Scientist: The target is the phage gp6-like head-tail connector protein from Eubacteriales.

Target sequence: MLKDIKILLNINDNSKDSILNIYIRKATTLIQNYLNNYNFKSDYIQANFKDAIIDIVVSAYNFKDNKNIKSKTQGARSITYADNTAFTITDSVANLLPMPYVKMY

Starting binder: SKKEKALKLQEQIIKIHEENARKKPGIQAKLSKKYAKLIREEAKLIRKDPEKGLRVVRREVEKAIAEGPENNPEKERASRELLRVLKSN

Predicted starting complex, target first:
């Protein structure tokens, strides 16, 4: 998984491994909360929903780079209340996942 | 009474669904809104025809528990207590 993420981000060394592993953990938690199924633990999600994790991590990493560049010119407040889409379940991510488990009772 | 206890527990579960409909994203919110409406219809049935209504709800709660837990401990507790009430004499 980390190897595939680095390929998609055009990263050829290990300098970003720590931040990417944090992003993988955050994406895993986001998916776990979305699916809402007690049986889907972090290990299961990372084994079975890799493409969704990859999509979230790559998108979050690219969003951070764009935000960091623009925040230097206008102050963080005026830039940061533009829509923050990092670490969200987009429609494309949702299409890579089963339906969330929500019971009537 | 059994009827009153069941209706009270249904109301608790409805409120959990309504909170989730406000706070959860996308399809989770839609499902919770749908389920709150369906439970209200079952509560109306319990009031109109208690014997039939309680039987319908018991069947649905048994099915839900057999499917396995969702990651919502408050709702799981309310659903298990509702089943206990529905099975009591």
């Amino acid at each position: 998984m980390l190897k595939d993420i680095k390929i998609l981000l055009n990263i050829n060394d290990n300098s970003k491994d720590s931040i990417l592993n944090i992003y993988i953990r955050k994406a895993t938690t986001l998916i776990q909360n979305y699916l809402n199924n007690y049986n889907f633990k972090s290990d299961y999600i990372q084994a079975n929903f890799k493409d969704a994790i990859i999509d979230i991590v790559v998108s979050a990493y690219n969003f951070k780079d764009n935000k960091n560049i623009k925040s230097k010119t206008q102050g963080a407040r005026s830039i940061t209340y533009a829509d923050n889409t990092a670490f969200t379940i987009t429609d494309s991510v949702a299409n890579l996942l089963p339906m969330p488990y929500v019971k009537m009772y | 009474s059994k009827k009153e206890k069941a209706l009270k527990l249904q109301e608790q579960i409805i409120k959990i669904h309504e909170e989730n409909a406000r706070k959860k994203p996308g399809i989770q919110a839609k499902l919770s809104k749908k389920y709150a409406k369906l439970i209200r219809e079952e509560a109306k049935l319990i009031r109109k025809d208690p014997e039939k209504g309680l039987r319908v709800v018991r069947r649905e709660v048994e099915k839900a528990i057999a499917e396995g837990p969702e990651n919502n401990p408050e709702k799981e507790r309310a659903s298990r207590e509702l089943l206990r009430v529905l099975k009591s004499n």

Colleague: All structures and effects on binding here are a model's predictions, not measurements.

Scientist: What does changing the binder's Glu67 to Arg do to binding?

Colleague: It greatly strengthens predicted binding and becomes the running best. Either residue, at the end of helix 3, hydrogen-bonds to target Tyr101 through its backbone. Binder Glu70 gains contact with target Val102, but that hardly explains so large an effect.

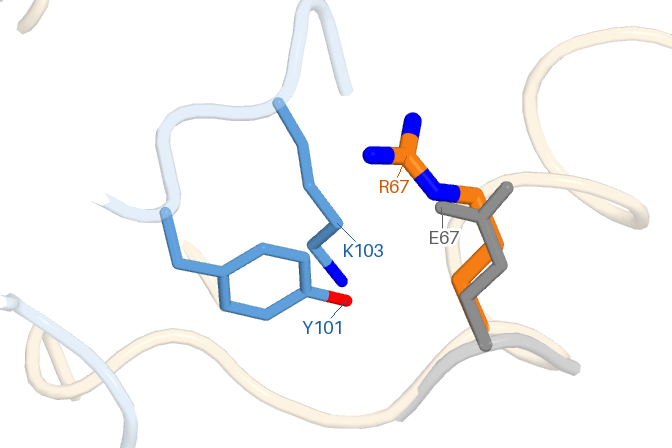
Glu67 to Arg beside target Tyr101 and Lys103, with the old side chain gray, the new orange and target residues blue. These views use one predicted model apiece and draw its polar contacts as dashes; the text goes by what most predictions agree on, which may be fewer bonds.

Scientist: Does Ile13 to Ala, in helix 1, improve or worsen binding?

Colleague: Neither; it looks neutral in the prediction, so Ile13 stays. Alanine still rests against target Tyr105, suggesting that the larger side chain is dispensable.

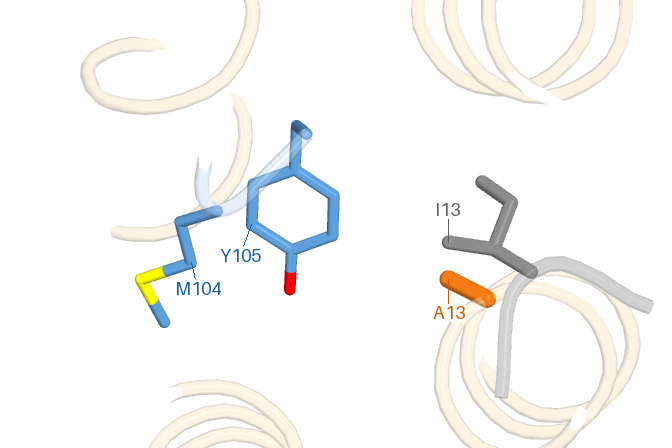
Ile13 to Ala beside target Met104 and Tyr105.

Scientist: Up, down or flat: how do Glu42 to His and Asn71 to His affect binding?

Colleague: Up, as modelled, and both join the running best. In helix 2, His42 keeps glutamate's contact with target Met104 and hydrogen bond to Tyr105, and now also packs against that tyrosine. In the loop after helix 3, His71 keeps the backbone pairing with target Asn36 and reaches Gln32. The rings may offer more contact surface, though neither edit can be credited alone.

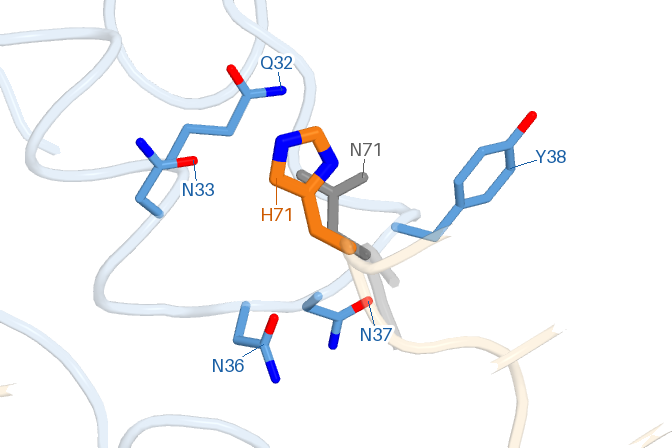
Asn71 to His beside target Gln32, Asn33, Asn36, Asn37 and Tyr38.

Scientist: Does binding survive Arg67 to Trp intact?

Colleague: No, predicted binding weakens sharply, so Arg67 stays. In the running best, arginine lies against target Tyr101 and bonds to it through the backbone. With tryptophan, the model cannot place the binder reliably. Perhaps a bulky, rigid ring fits poorly where flexible glutamate and arginine both fit.

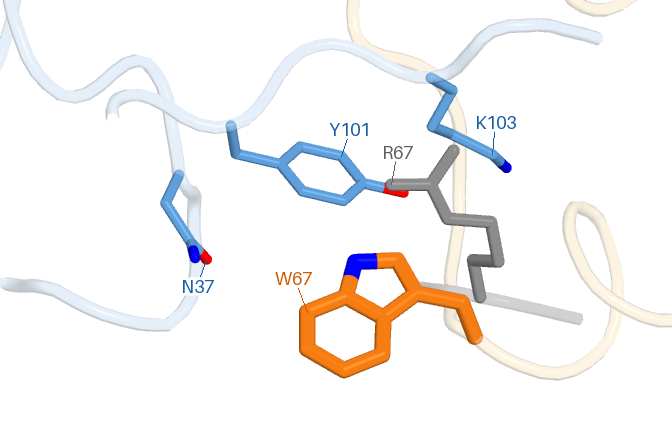
Arg67 to Trp beside target Asn37, Tyr101 and Lys103.

Scientist: After Val61 to Ile, Glu70 to Pro and Lys75 to Phe, does binding go down?

Colleague: Yes, far down in the prediction, and none is kept. Ile61 still meets target Tyr105. In helix 4, Phe75 trades lysine's hydrogen bond to the target Lys103 backbone for packing against Lys103 and Tyr105. Loop residue Glu70 bonded to target Asn36 and the Lys103 backbone, whereas proline only grazes them. Binder residues 67 and 69 lose backbone bonds too, so the loop may be disturbed.

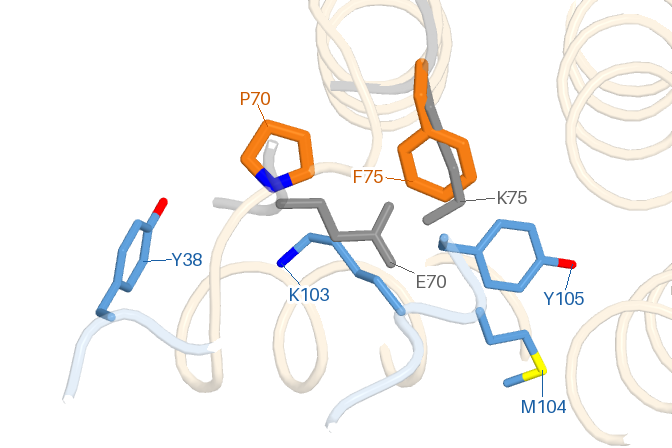
Glu70 to Pro and Lys75 to Phe near target Tyr38, Lys103, Met104 and Tyr105, with the old binder laid onto the new pose.

Scientist: What do Ala43 to Arg, Arg67 to Glu and His71 to Asn do?

Colleague: They weaken predicted binding and are dropped. Neither residue at 43 makes lasting target contact. The two reversions give up packing against target Tyr101 and Gln32, respectively, while keeping their backbone bonds. That fits the earlier gains, without showing which edit matters most.

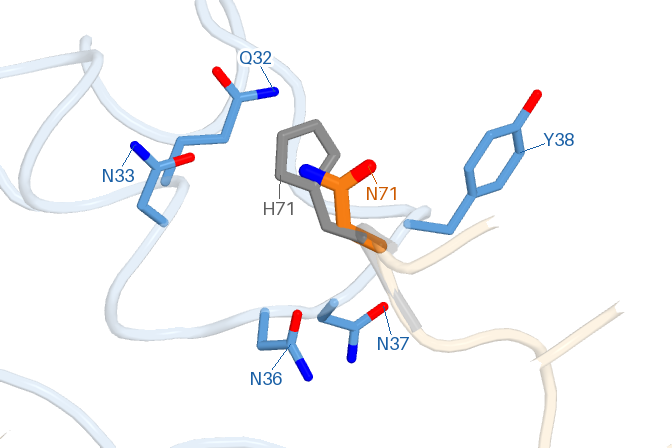
His71 to Asn beside target Gln32, Asn33, Asn36, Asn37 and Tyr38.

Scientist: Do Leu31 to Met and Ser79 to Ala improve or worsen binding?

Colleague: Neither, by the prediction, and the running best stands. Methionine in helix 2 covers target Val102 as leucine does, one hydrophobic chain replacing another. Position 79 only brushes target Tyr105 either way.

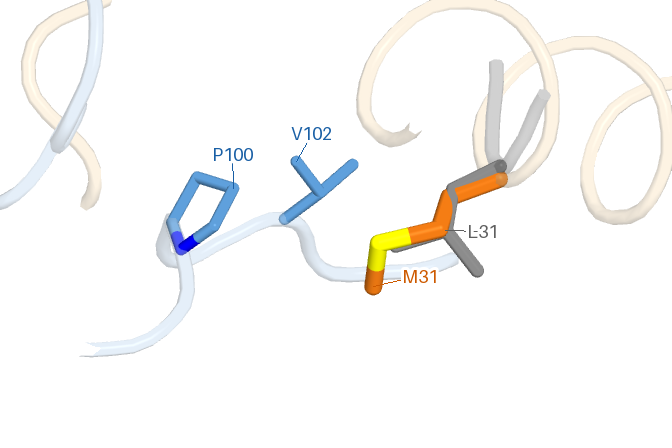
Leu31 to Met beside target Pro100 and Val102.

Scientist: Up, down or flat for Glu60 to Asp with Asn72 to Pro?

Colleague: Down, steeply, as computed, so the pair is discarded. The shorter Asp60 in helix 3 keeps target Tyr105 but loses Met104. Position 72 hardly meets target Asn36 before or after, yet neighbouring His71 stops packing against Asn36 and gains a bond to Gln32. Proline's restricted backbone may reshape the loop, though the edits are not separated here.

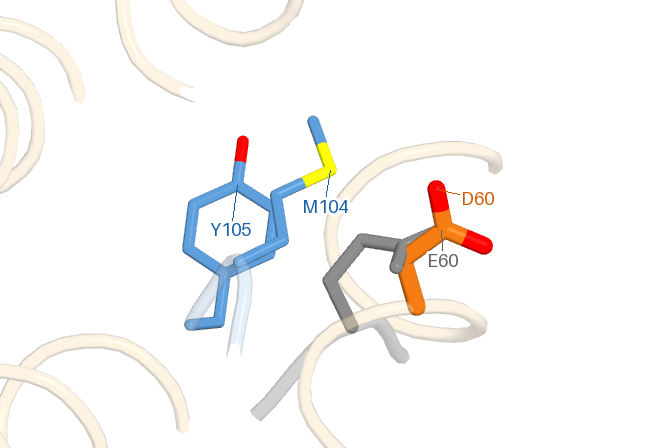
Glu60 to Asp beside target Met104 and Tyr105.

Scientist: Does binding survive Leu38 to Lys, Glu70 to Asp and Leu82 to Glu?

Colleague: No, modelled binding falls heavily, and none carries forward. Lys38 still touches target Met104, but Glu82 in helix 4 nearly loses leucine's contact with target Tyr105. Asp70 keeps the charge yet loses both hydrogen bonds, and binder residues 67 to 69 lose backbone bonds to target Tyr101 and Tyr38. Aspartate may be too short, and new charges beside hydrophobic groups may add to the cost.

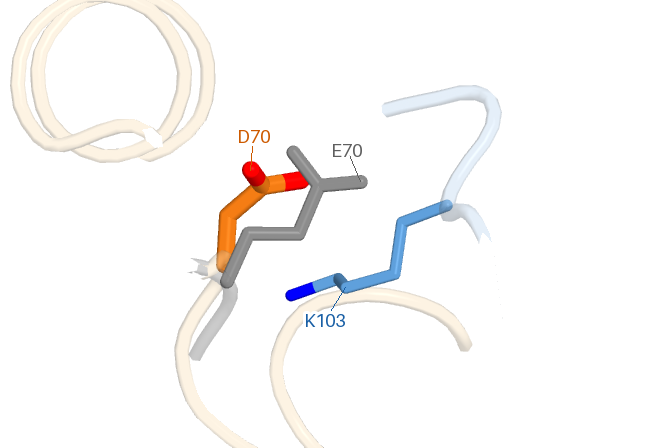
Glu70 to Asp near target Lys103, with the old binder laid onto the new pose.

Scientist: With Lys24 to Tyr, Leu54 to Tyr and Glu60 to Asp, does binding go down?

Colleague: No, predicted binding goes up, and all three enter the running best. Lys24, in the loop before helix 2, only skimmed target Asn33. Tyrosine packs against target Tyr34 and Ile89, and binder Pro25 now meets Ile89 too. This added hydrophobic patch is a plausible cause, since position 54 has no consistent target contact and Asp60 retains target Met104 and Tyr105. Aspartate's success in this company also points suspicion at Pro72 for the earlier loss.

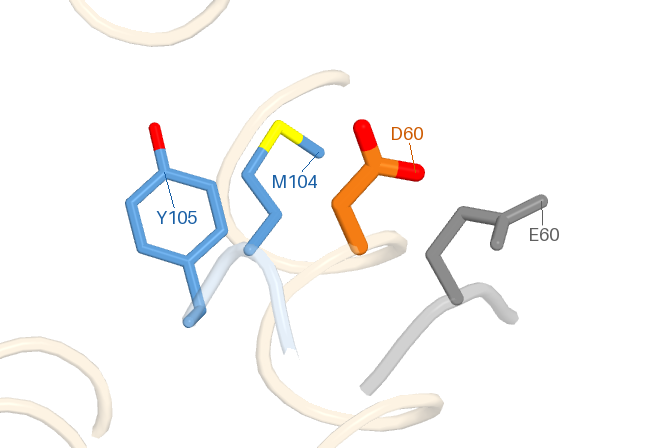
Glu60 to Asp beside target Met104 and Tyr105.

Scientist: What do His42 to Trp and Gly68 to Pro do to binding?

Colleague: They weaken it in the model, so both are left out. Tryptophan loses histidine's hydrogen bond to target Tyr105 and scarcely contacts it or Met104, perhaps being too large to settle there. Pro68 preserves the loop's backbone bonds to target Tyr101 and Lys103, although binder Arg67 loses its bond to Tyr101. Either edit could be responsible.

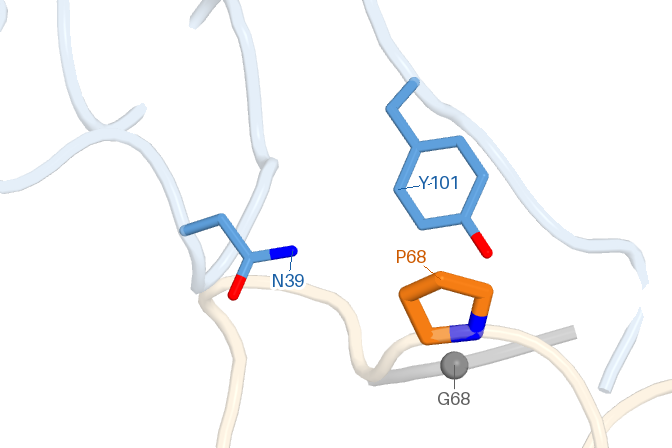
Gly68 to Pro beside target Asn39 and Tyr101.

Scientist: Do Asp60 to Gly, Glu70 to Tyr and His71 to Glu improve or worsen binding?

Colleague: They worsen predicted binding severely and are rejected. No dependable pose emerges, so the new contacts are unknown. The edits replace Asp60, which meets target Met104 and Tyr105, and two loop residues that hydrogen-bond to target Asn33, Asn36 and Lys103. That may disturb too many anchors at once.

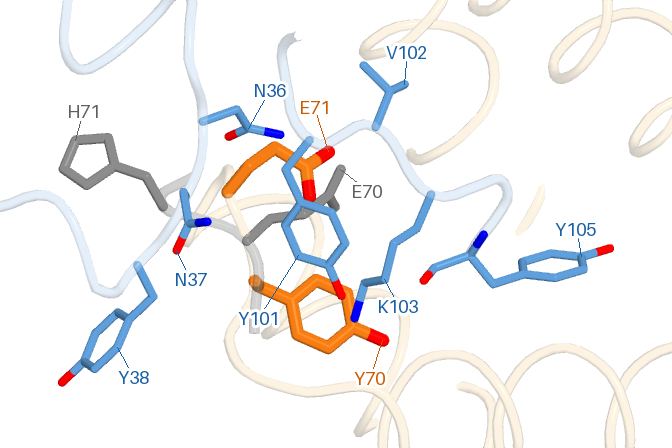
Glu70 to Tyr and His71 to Glu near target Asn36, Asn37, Tyr38, Tyr101, Val102, Lys103 and Tyr105, with the variant laid onto the earlier design's pose.

Scientist: Up, down or flat for Ile13 to Tyr with His71 to Gln?

Colleague: Down, a long way, in the prediction; the running best holds. Gln71 retains target Gln32 and Asn36 but loses histidine's packing and hydrogen bond with Asn33. Tyr13 still contacts target Tyr105, though a site content with alanine could be crowded by a large ring. The contacts alone don't account for the size of the drop.

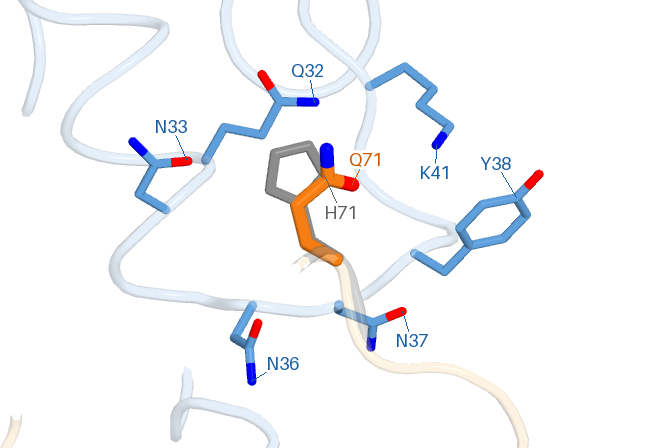
His71 to Gln beside target Gln32, Asn33, Asn36, Asn37, Tyr38 and Lys41.

Scientist: Does binding survive Tyr35 to Phe, Ile39 to Val and Ala64 to Gly?

Colleague: No, it is predicted to weaken, and they are set aside. In helix 2, Phe35 still lies along target Val102 to Met104, and Val39 still meets Met104 and Tyr105. Gly64 keeps its backbone bond to target Lys103 but loses alanine's packing against Lys103 and Tyr105. Removing that methyl group may loosen the fit, and glycine can destabilize a helix.

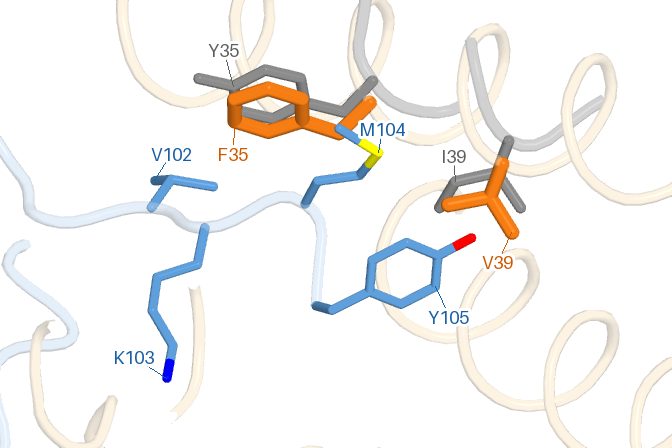
Tyr35 to Phe and Ile39 to Val beside target Val102, Lys103, Met104 and Tyr105.

Scientist: After Tyr35 to Phe with Leu38 to Gln, does binding go down?

Colleague: No, modelled binding stays level, and the running best is unchanged. Phe35 keeps the same partners, and Gln38 touches target Met104 as leucine does. The tyrosine hydroxyl seems unnecessary, so the previous loss more likely comes from Val39 or Gly64.

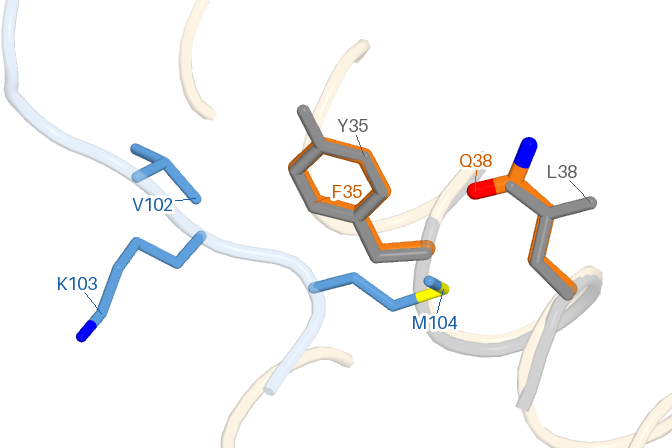
Tyr35 to Phe and Leu38 to Gln beside target Val102, Lys103 and Met104.

Scientist: What do Ile27 to Val and Glu70 to Ser do?

Colleague: They greatly weaken predicted binding, and neither stays. Val27 in helix 2 keeps target Met99 but loses Pro100. Ser70 touches only target Tyr101, giving up the bonds to Asn36 and Lys103. Every variant replacing Glu70 fares badly, which suggests its reach and carboxylate matter, though each includes other edits.

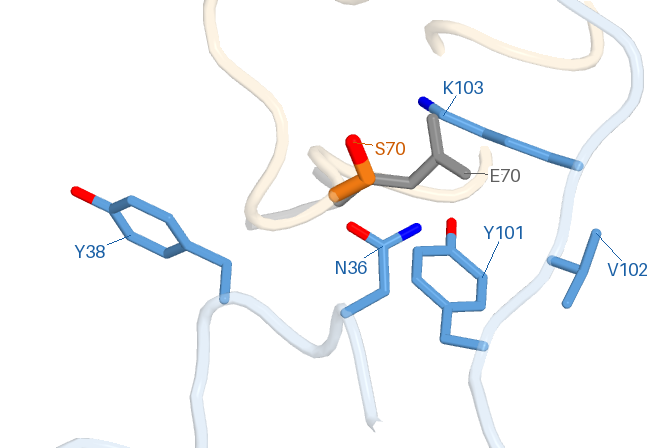
Glu70 to Ser beside target Asn36, Tyr38, Tyr101, Val102 and Lys103.

Scientist: Which design is best overall?

Colleague: The one carrying Lys24 to Tyr, Glu42 to His, Leu54 to Tyr, Glu60 to Asp, Glu67 to Arg and Asn71 to His. It is predicted to bind far better than the start, with a confidently modelled interface.

Final binder: SKKEKALKLQEQIIKIHEENARKYPGIQAKLSKKYAKLIREHAKLIRKDPEKGYRVVRRDVEKAIARGPEHNPEKERASRELLRVLKSN

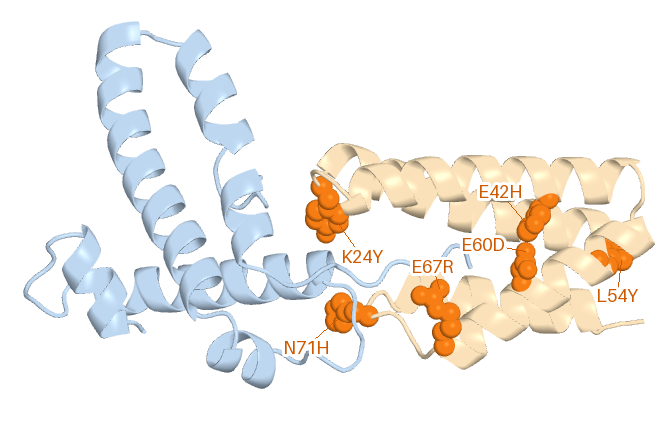
The final complex, with the target pale blue, the binder pale orange and side chains that differ from the start as orange spheres.

Scientist: What does this target want from a binder?

Colleague: The predictions favor enclosing its tail, Tyr101 to Tyr105. On the binder, that means hydrophobic side chains at 31, 39, 61 and 82, an aromatic ring at 35 and alanine at 64. Polar partners complete the fit: Gln10 and His42 bond to target Tyr105, His17 and Lys75 to the tail's backbone, and Glu76 pairs with target Lys103.

They also favor binder Arg67, the clearest single gain, followed by a loop with Glu70 bridging target Asn36 and Lys103, and His71 against target Gln32, Asn33 and Asn36. Binder Tyr24 appears to add a useful patch at target Tyr34 and Ile89.

They argue against tryptophan at binder position 67 and, less certainly because the edits come in groups, against replacing Glu70, putting proline at 68 or 72, adding large rings at 13 or 42, or trimming the side chains at 39 and 64.